# Reading an antibody interface on a lipase helper protein

The target is a lipase helper protein from Pseudopedobacter, or possibly one domain of it: MKRFFVTASLAMGLLMSAYAQDQKPAVKIPYYSQEFLDELKATPEQKAAINKLMDDFKAESKKVKANTALSEDEKKAEIAKLTKDRTAAYYKVLNEEQNQYIKTKRKQLATEATQTN

The starting binder is an antibody Fv: VH: DVQLQESGPSLVKPSQTLSLTCSVTGDSITDDDWSWIRKFPGNRLEYMGYVEPDGDTDYNPSLKSRISITRDTSKNQYYLDLNSVTTEDTATYYCANKLLDYWGQGTLVTVSA VL: DIVLTQSPATLSVTPGNSVSLSCRASQSVRILLHWYQQKSHESPRLLIKAAAIRASGIPSRFSGSGSGTDFTLSINSVETEDFGMYFCQQEYGGQTTFGGGTKLEIK

Predicted complex (target, then binder):
Amino acid sequence: MKRFFVTASLAMGLLMSAYAQDQKPAVKIPYYSQEFLDELKATPEQKAAINKLMDDFKAESKKVKANTALSEDEKKAEIAKLTKDRTAAYYKVLNEEQNQYIKTKRKQLATEATQTN
Amino acid sequence: DVQLQESGPSLVKPSQTLSLTCSVTGDSITDDDWSWIRKFPGNRLEYMGYVEPDGDTDYNPSLKSRISITRDTSKNQYYLDLNSVTTEDTATYYCANKLLDYWGQGTLVTVSA
Amino acid sequence: DIVLTQSPATLSVTPGNSVSLSCRASQSVRILLHWYQQKSHESPRLLIKAAAIRASGIPSRFSGSGSGTDFTLSINSVETEDFGMYFCQQEYGGQTTFGGGTKLEIK
């Protein structure tokens, strides 16, 4: 659940898009913000690794978007692979307690979205 | 606390299907991706593939024609089926989550006539 | 496929001395390189993740470094419980492969 939603799209999780009623999943977790990393109690080493994941992703995405040998569909596919790699590495960098915190927070946000809507 | 345990036969005849079960406790199998890995007698590790919560799979290309990874969310279990085995499939089989930070104990499967 | 080449294949060391184990990738895997220890009759144990982050419960004598294609696992002051197999593993592009392993044995 948590992992396939992040690999497909942070905003377009498979389950959220299936509910096309007037309910809108507007709230998402700011995974790469320093505020959220502090909320996770990430160590300086974890923060450095996560910042590098984002920097590497941005650099590689820029190269893919600038590659005139690729079609638009090929660019999308390459960016999806980069996103999947970044997502897997993000959870690998974190420890079990931090990953459980994220899992719980996603369940709470999903429950609140269905209850308030 | 996540725990994984492999179960299944320890001996399989050539040309048959090797079928293993991984029982997961401490987490719901719908909350992660789940994989199979094997270790051959010479200490070589091979990643076999994984199954996603929605049932989608990703297999090692060398096994793609013979492998199936499935799950039963009501039992909190997932499965390996490896068809048409030969003696070269003799290995210790491990279940693990996709991130490979939780591993089962491993089960030795010998393929022999 | 991304091939991981570990060297040396076997490393003999007297307890108390320090060692370094090498893992070289056939193409860049950025920081998506992990290290495992496997003792006889045990499951692999994650030691180092994302090139340099110690997994929970791993002693500080273990450390990792590198990015791209060249990675090192260092063990300062090897202890008798450290003998066994060490594997690197990568997951760049959603493809998982393992190195061939380094056996750490008592000299």

The site is mostly helical. The binder's light chain lies against target residues Q46 to D56 and D85 to L94, while its heavy chain reaches from K84 to K103. Both meet at the target's K92.

H: and L: mark the binder's heavy and light chains, numbered sequentially, and unprefixed residues belong to the target. Every structure and outcome here is computed, with no experiment behind it. Each candidate is built on, and compared with, the best design so far: the baseline.

## Candidate 1

Does the H:L99->I/L:L32->F variant hold the target more tightly?

Prediction: Seemingly not; its grip loosens.

H:L99 rests against A88, Y91 and K92, and L:L32 against A89. The variant has no reliable placement. Earlier branching or a bulky ring may fit these surfaces poorly, but the two effects can't be separated.

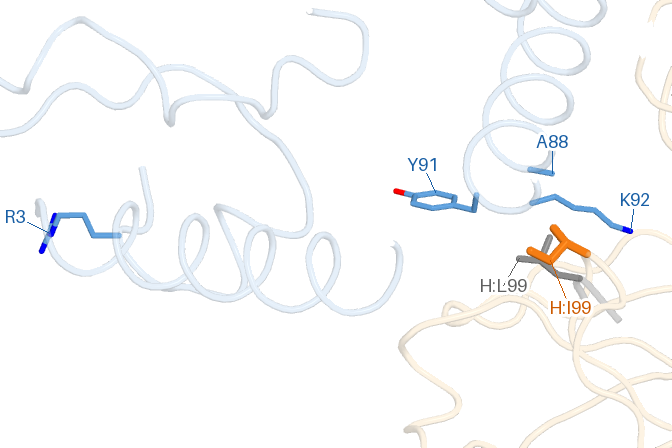
H:L99->I near A88, Y91 and K92, with the old side chain gray, the new one orange and target residues blue. Throughout, dashed lines are the polar contacts of just the one model drawn; only those that persist from model to model count as bonds in the text.

## Candidate 2

How would H:D31->G change the interaction?

Prediction: It would weaken it.

H:D31, in CDR-H1, forms a salt bridge with K103. Glycine has no charge to offer, which plausibly explains why the model no longer settles on a pose.

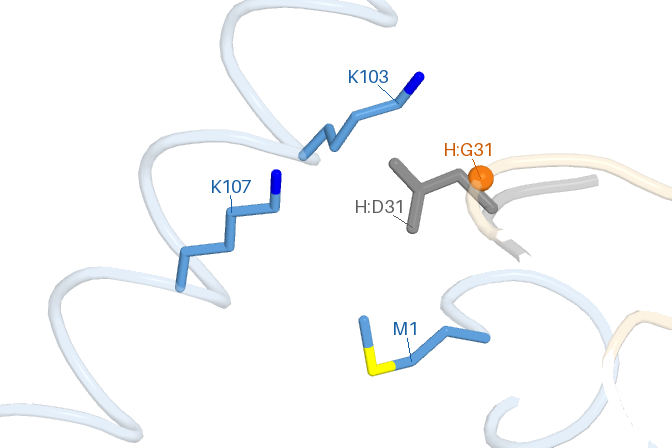
H:D31->G near K103 and K107, with the variant laid onto the earlier pose.

## Candidate 3

What does H:D32->W/L:L32->N do to binding strength?

Prediction: Binding strength decreases.

H:D32 has no steady contact in this baseline, while L:L32 covers A89. The docking becomes uncertain. Tryptophan's bulk or a polar amide against alanine could be responsible.

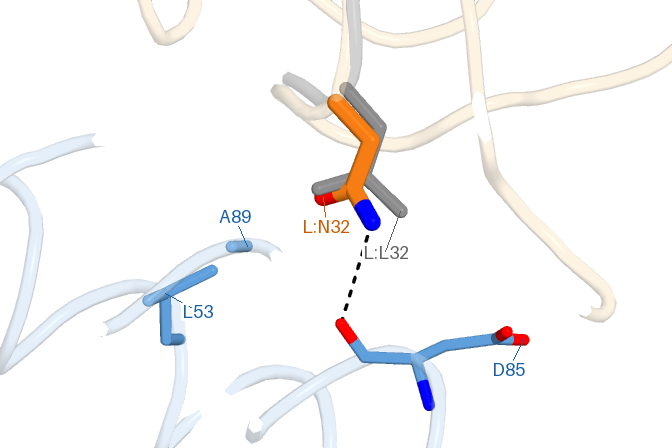
L:L32->N near L53, D85 and A89.

## Candidate 4

How does the L:K49->W variant bind compared with the baseline?

Prediction: It binds more weakly.

The framework residue L:K49 hydrogen-bonds to the backbone of K92 and L94, where a target helix ends. A rigid indole probably cannot replace that flexible amine, and no dependable pose emerges.

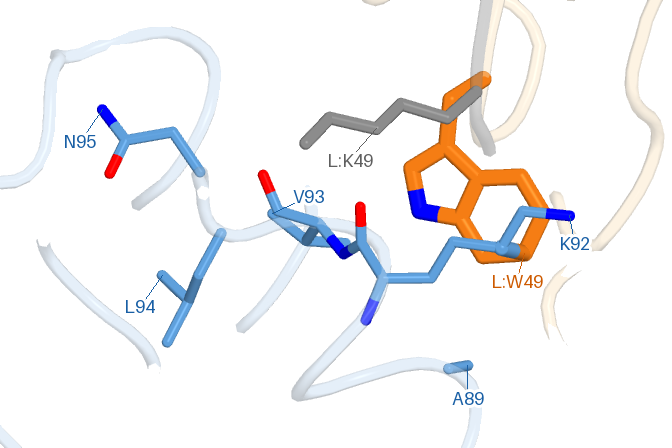
L:K49->W near K92, V93 and L94.

## Candidate 5

Should L:G93->D go into an affinity-maturation round?

Prediction: No; it seems to undermine binding.

The backbone of L:G93, in CDR-L3, hydrogen-bonds to D85. Aspartate would put one negative charge beside another, a likely reason the complex becomes poorly defined.

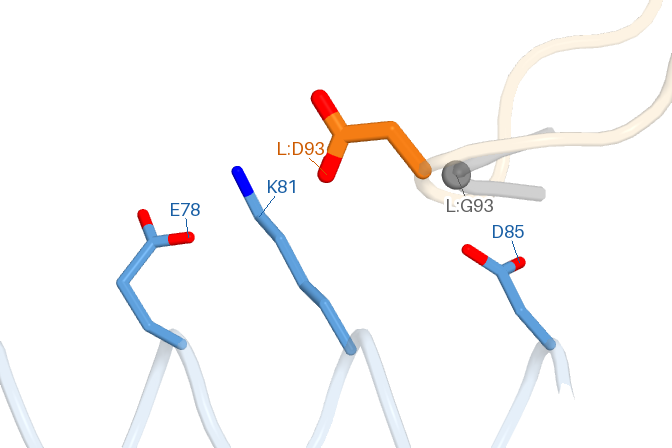
L:G93->D near E78, K81 and D85.

## Candidate 6

Does L:R30->T strengthen, weaken or preserve binding?

Prediction: It strengthens it greatly, by this estimate.

In CDR-L1, threonine touches D56 just as arginine did. The differences lie elsewhere: H:D32 now packs against and hydrogen-bonds to Y19, and H:D31 gains a backbone hydrogen bond with K103. The H:D27 salt bridge to K103 and the L:I53 contact with Q46 disappear. Perhaps the shorter side chain lets the whole Fv seat better. This becomes the baseline.

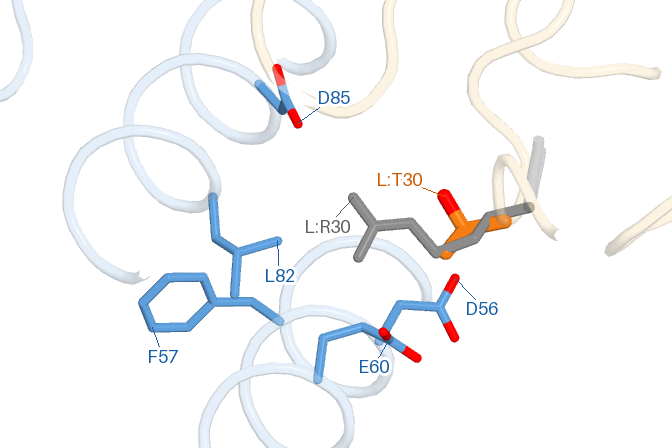
L:R30->T near D56, E60 and L82.

## Candidate 7

Does the H:L100->I/L:I31->V variant grip more tightly?

Prediction: Seemingly not; its grip loosens sharply.

H:L100 only grazes K92, whereas L:I31 nestles against A49, K52 and L53. The variant finds no convincing pose. Valine may underfill that patch, though it isn't tested alone.

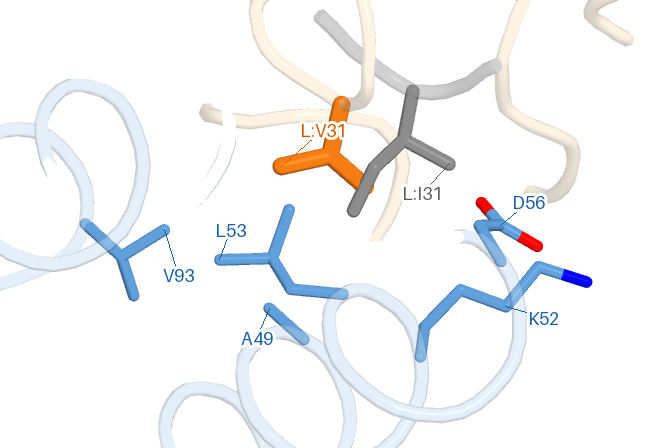
L:I31->V near A49, K52 and L53.

## Candidate 8

How would H:E52->N affect the interaction?

Prediction: It would weaken it.

H:E52, in CDR-H2, leans on S17, and the shorter asparagine seems unable to reach. H:D31 also loses its backbone hydrogen bond with K103 and its salt bridge with K107, and H:D32 its hydrogen bond to Y19.

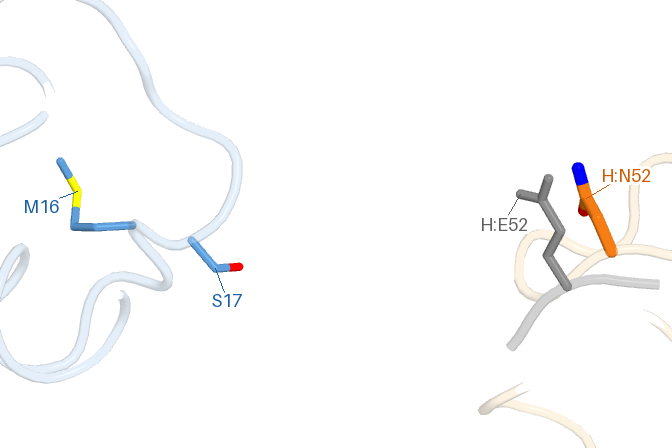
H:E52->N near M16 and S17.

## Candidate 9

What is the impact of L:Y92->G on binding strength?

Prediction: Binding strength drops steeply.

L:Y92 suits a mixed surface, packing against L82 and hydrogen-bonding to E60. Glycine merely brushes D85. The pose shifts, separating H:D32 from Y19 and breaking the H:D33 hydrogen bond to S17, so the tyrosine probably helps orient the Fv.

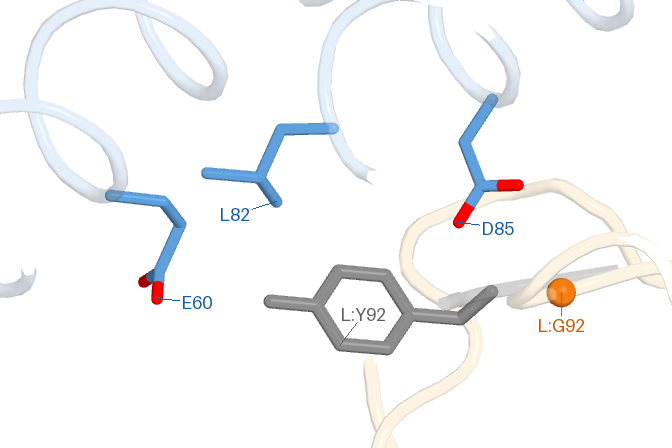
L:Y92->G near E60, L82 and D85.

## Candidate 10

How does H:D32->L compare with the baseline?

Prediction: It binds much more weakly.

Here H:D32 both touches Y19 and hydrogen-bonds to it. Leucine's side chain cannot form such a bond, and the placement becomes unreliable. Since tryptophan also appears in a losing candidate, a small polar residue looks preferable.

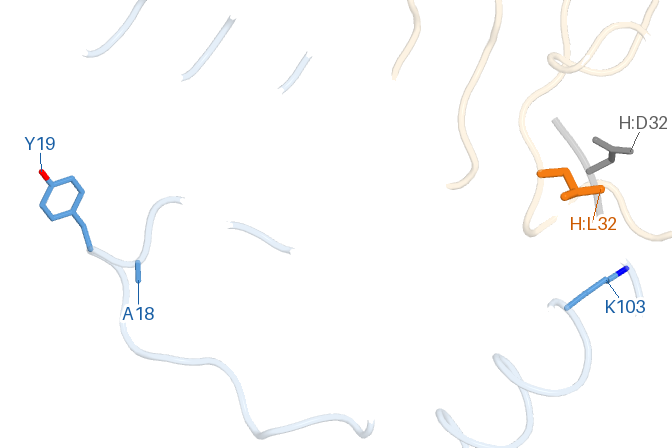
H:D32->L near A18, Y19 and K103.

## Candidate 11

Does H:Y50->D/L:T30->K belong in a maturation round?

Prediction: No; it seems to undermine binding.

L:K30 keeps the D56 contact and adds a salt bridge to E60. But H:D50 makes no steady contact, where tyrosine hydrogen-bonded to K84. H:D31 loses bonds to K103 and K107, and H:D33 slips off Y19. Either substitution could be at fault; the new charge pair evidently doesn't compensate.

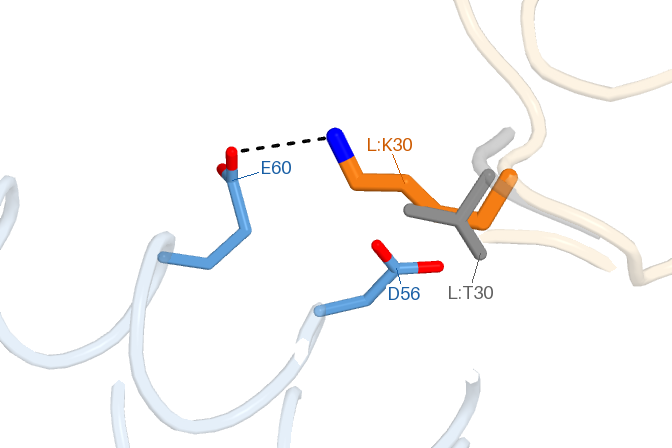
L:T30->K near D56 and E60.

## Candidate 12

What is the best estimate for L:I53->P?

Prediction: It weakens binding severely.

L:I53, in CDR-L2, makes a hydrophobic contact with V93. Proline has less reach and constrains the backbone, which may be why the model cannot place this variant with confidence.

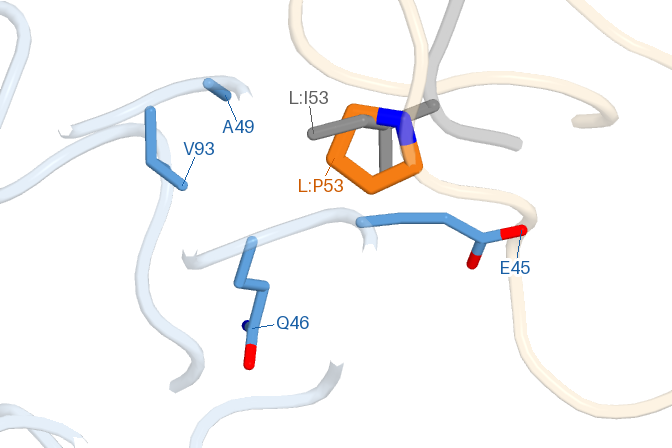
L:I53->P near E45, Q46 and V93.

## Candidate 13

Does the L:K49->R variant hold on more tightly?

Prediction: Seemingly not; its grip is far looser.

Arginine keeps the hydrogen bonds to the K92 and L94 backbone and also engages V93, while L:I53 regains Q46. Local contacts therefore don't explain the drop. Farther away, H:D32 loses Y19 and H:D33 its hydrogen bond to S17, suggesting that the larger head group disturbs the heavy chain's seating.

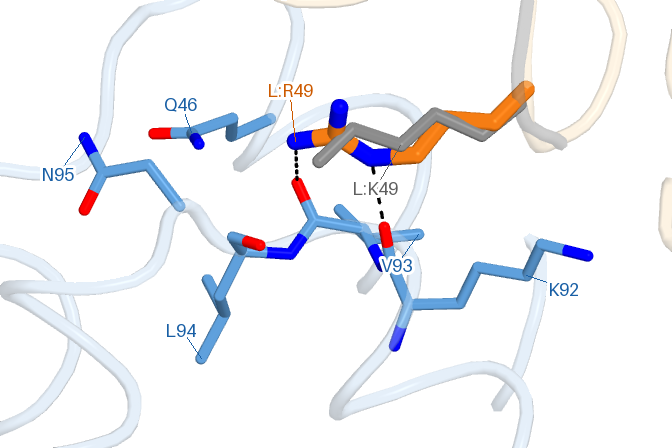
L:K49->R near K92, V93 and L94.

## Candidate 14

How would L:I53->L alter the interaction?

Prediction: It would strengthen it.

Leucine keeps V93 and also reaches E45, perhaps because it branches farther from the backbone. L:T30 and L:Y92 both gain packing against E60, although H:Y102 loses its packing against E96. The substitution joins the baseline.

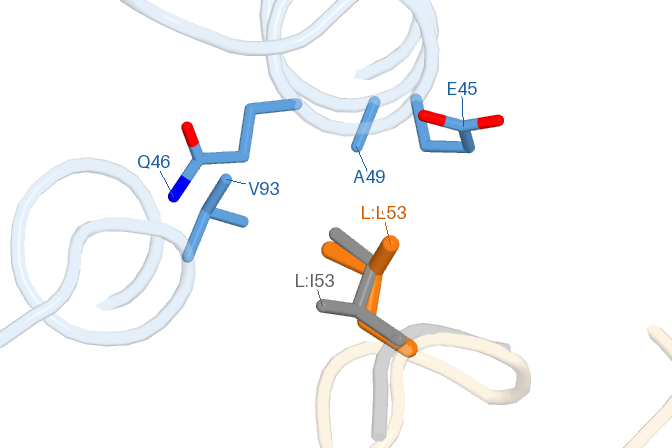
L:I53->L near E45, Q46 and V93.

## Candidate 15

What does H:L100->I/L:G93->L do to binding strength?

Prediction: Binding strength increases.

H:I100 skims K92 much as leucine did. L:L93 retains the backbone hydrogen bond to D85 and adds packing against K81 and L82. Together with the aspartate result, this suggests room for a nonpolar side chain, though neither substitution is tested alone. Both are carried forward.

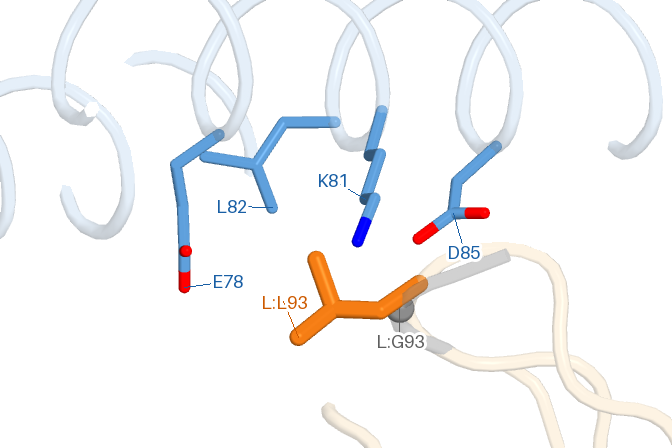
L:G93->L near K81, L82 and D85.

## Candidate 16

How does L:T30->V/L:L53->Y bind relative to the baseline?

Prediction: It binds far more weakly.

The Fv adopts a different pose. L:T30 touches D56 and E60, but L:V30 sits by A49 and K52. L:Y53 trades leucine's packing against E45, Q46 and V93 for a hydrogen bond to Q46 and contact with N95. The missing hydroxyl or the added ring could drive the move.

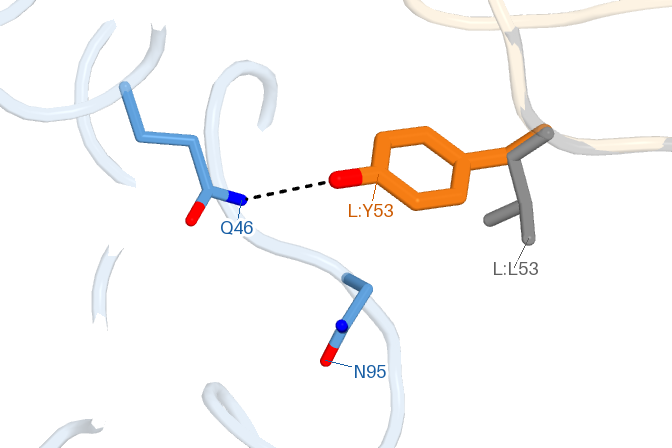
L:L53->Y near Q46 and N95, with the old binder laid onto the new pose.

## What this target wants

The best design is candidate 15, carrying H:L100->I/L:R30->T/L:I53->L/L:G93->L. Its interface is confidently modelled, and it is predicted to bind far better than the start.

Final sequence: VH: DVQLQESGPSLVKPSQTLSLTCSVTGDSITDDDWSWIRKFPGNRLEYMGYVEPDGDTDYNPSLKSRISITRDTSKNQYYLDLNSVTTEDTATYYCANKLIDYWGQGTLVTVSA VL: DIVLTQSPATLSVTPGNSVSLSCRASQSVTILLHWYQQKSHESPRLLIKAAALRASGIPSRFSGSGSGTDFTLSINSVETEDFGMYFCQQEYLGQTTFGGGTKLEIK

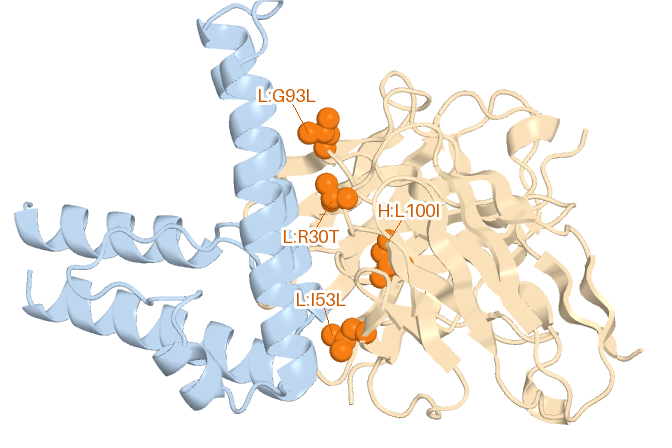
The final complex, with the target pale blue, the binder pale orange and side chains that differ from the start as orange spheres.

The predictions favor keeping the center intact. H:L99, L:H34, L:Y36 and L:L46 surround K92, and lysine at L:49 binds the neighboring backbone.

On the light chain, they favor small, polar threonine at L:30 and aliphatic side chains for packing: L:I31 against K52 and L53, L:L53 against V93, and probably L:L93 against K81 and L82. L:Y92 links E60 and L82.

On the heavy chain, they favor acidic residues: H:D31 for K103 and K107, and H:D32, H:D33 and H:E52 for the S17 to Y19 loop. H:Y50 supplies a hydrogen bond to K84.

They disfavor an acid beside D85, proline at L:53, bulkier residues at L:49, leucine at H:32, and shortening H:D31, H:E52 or L:Y92. Above all, they disfavor local gains that cost the heavy chain its modelled hold on the Y19 loop.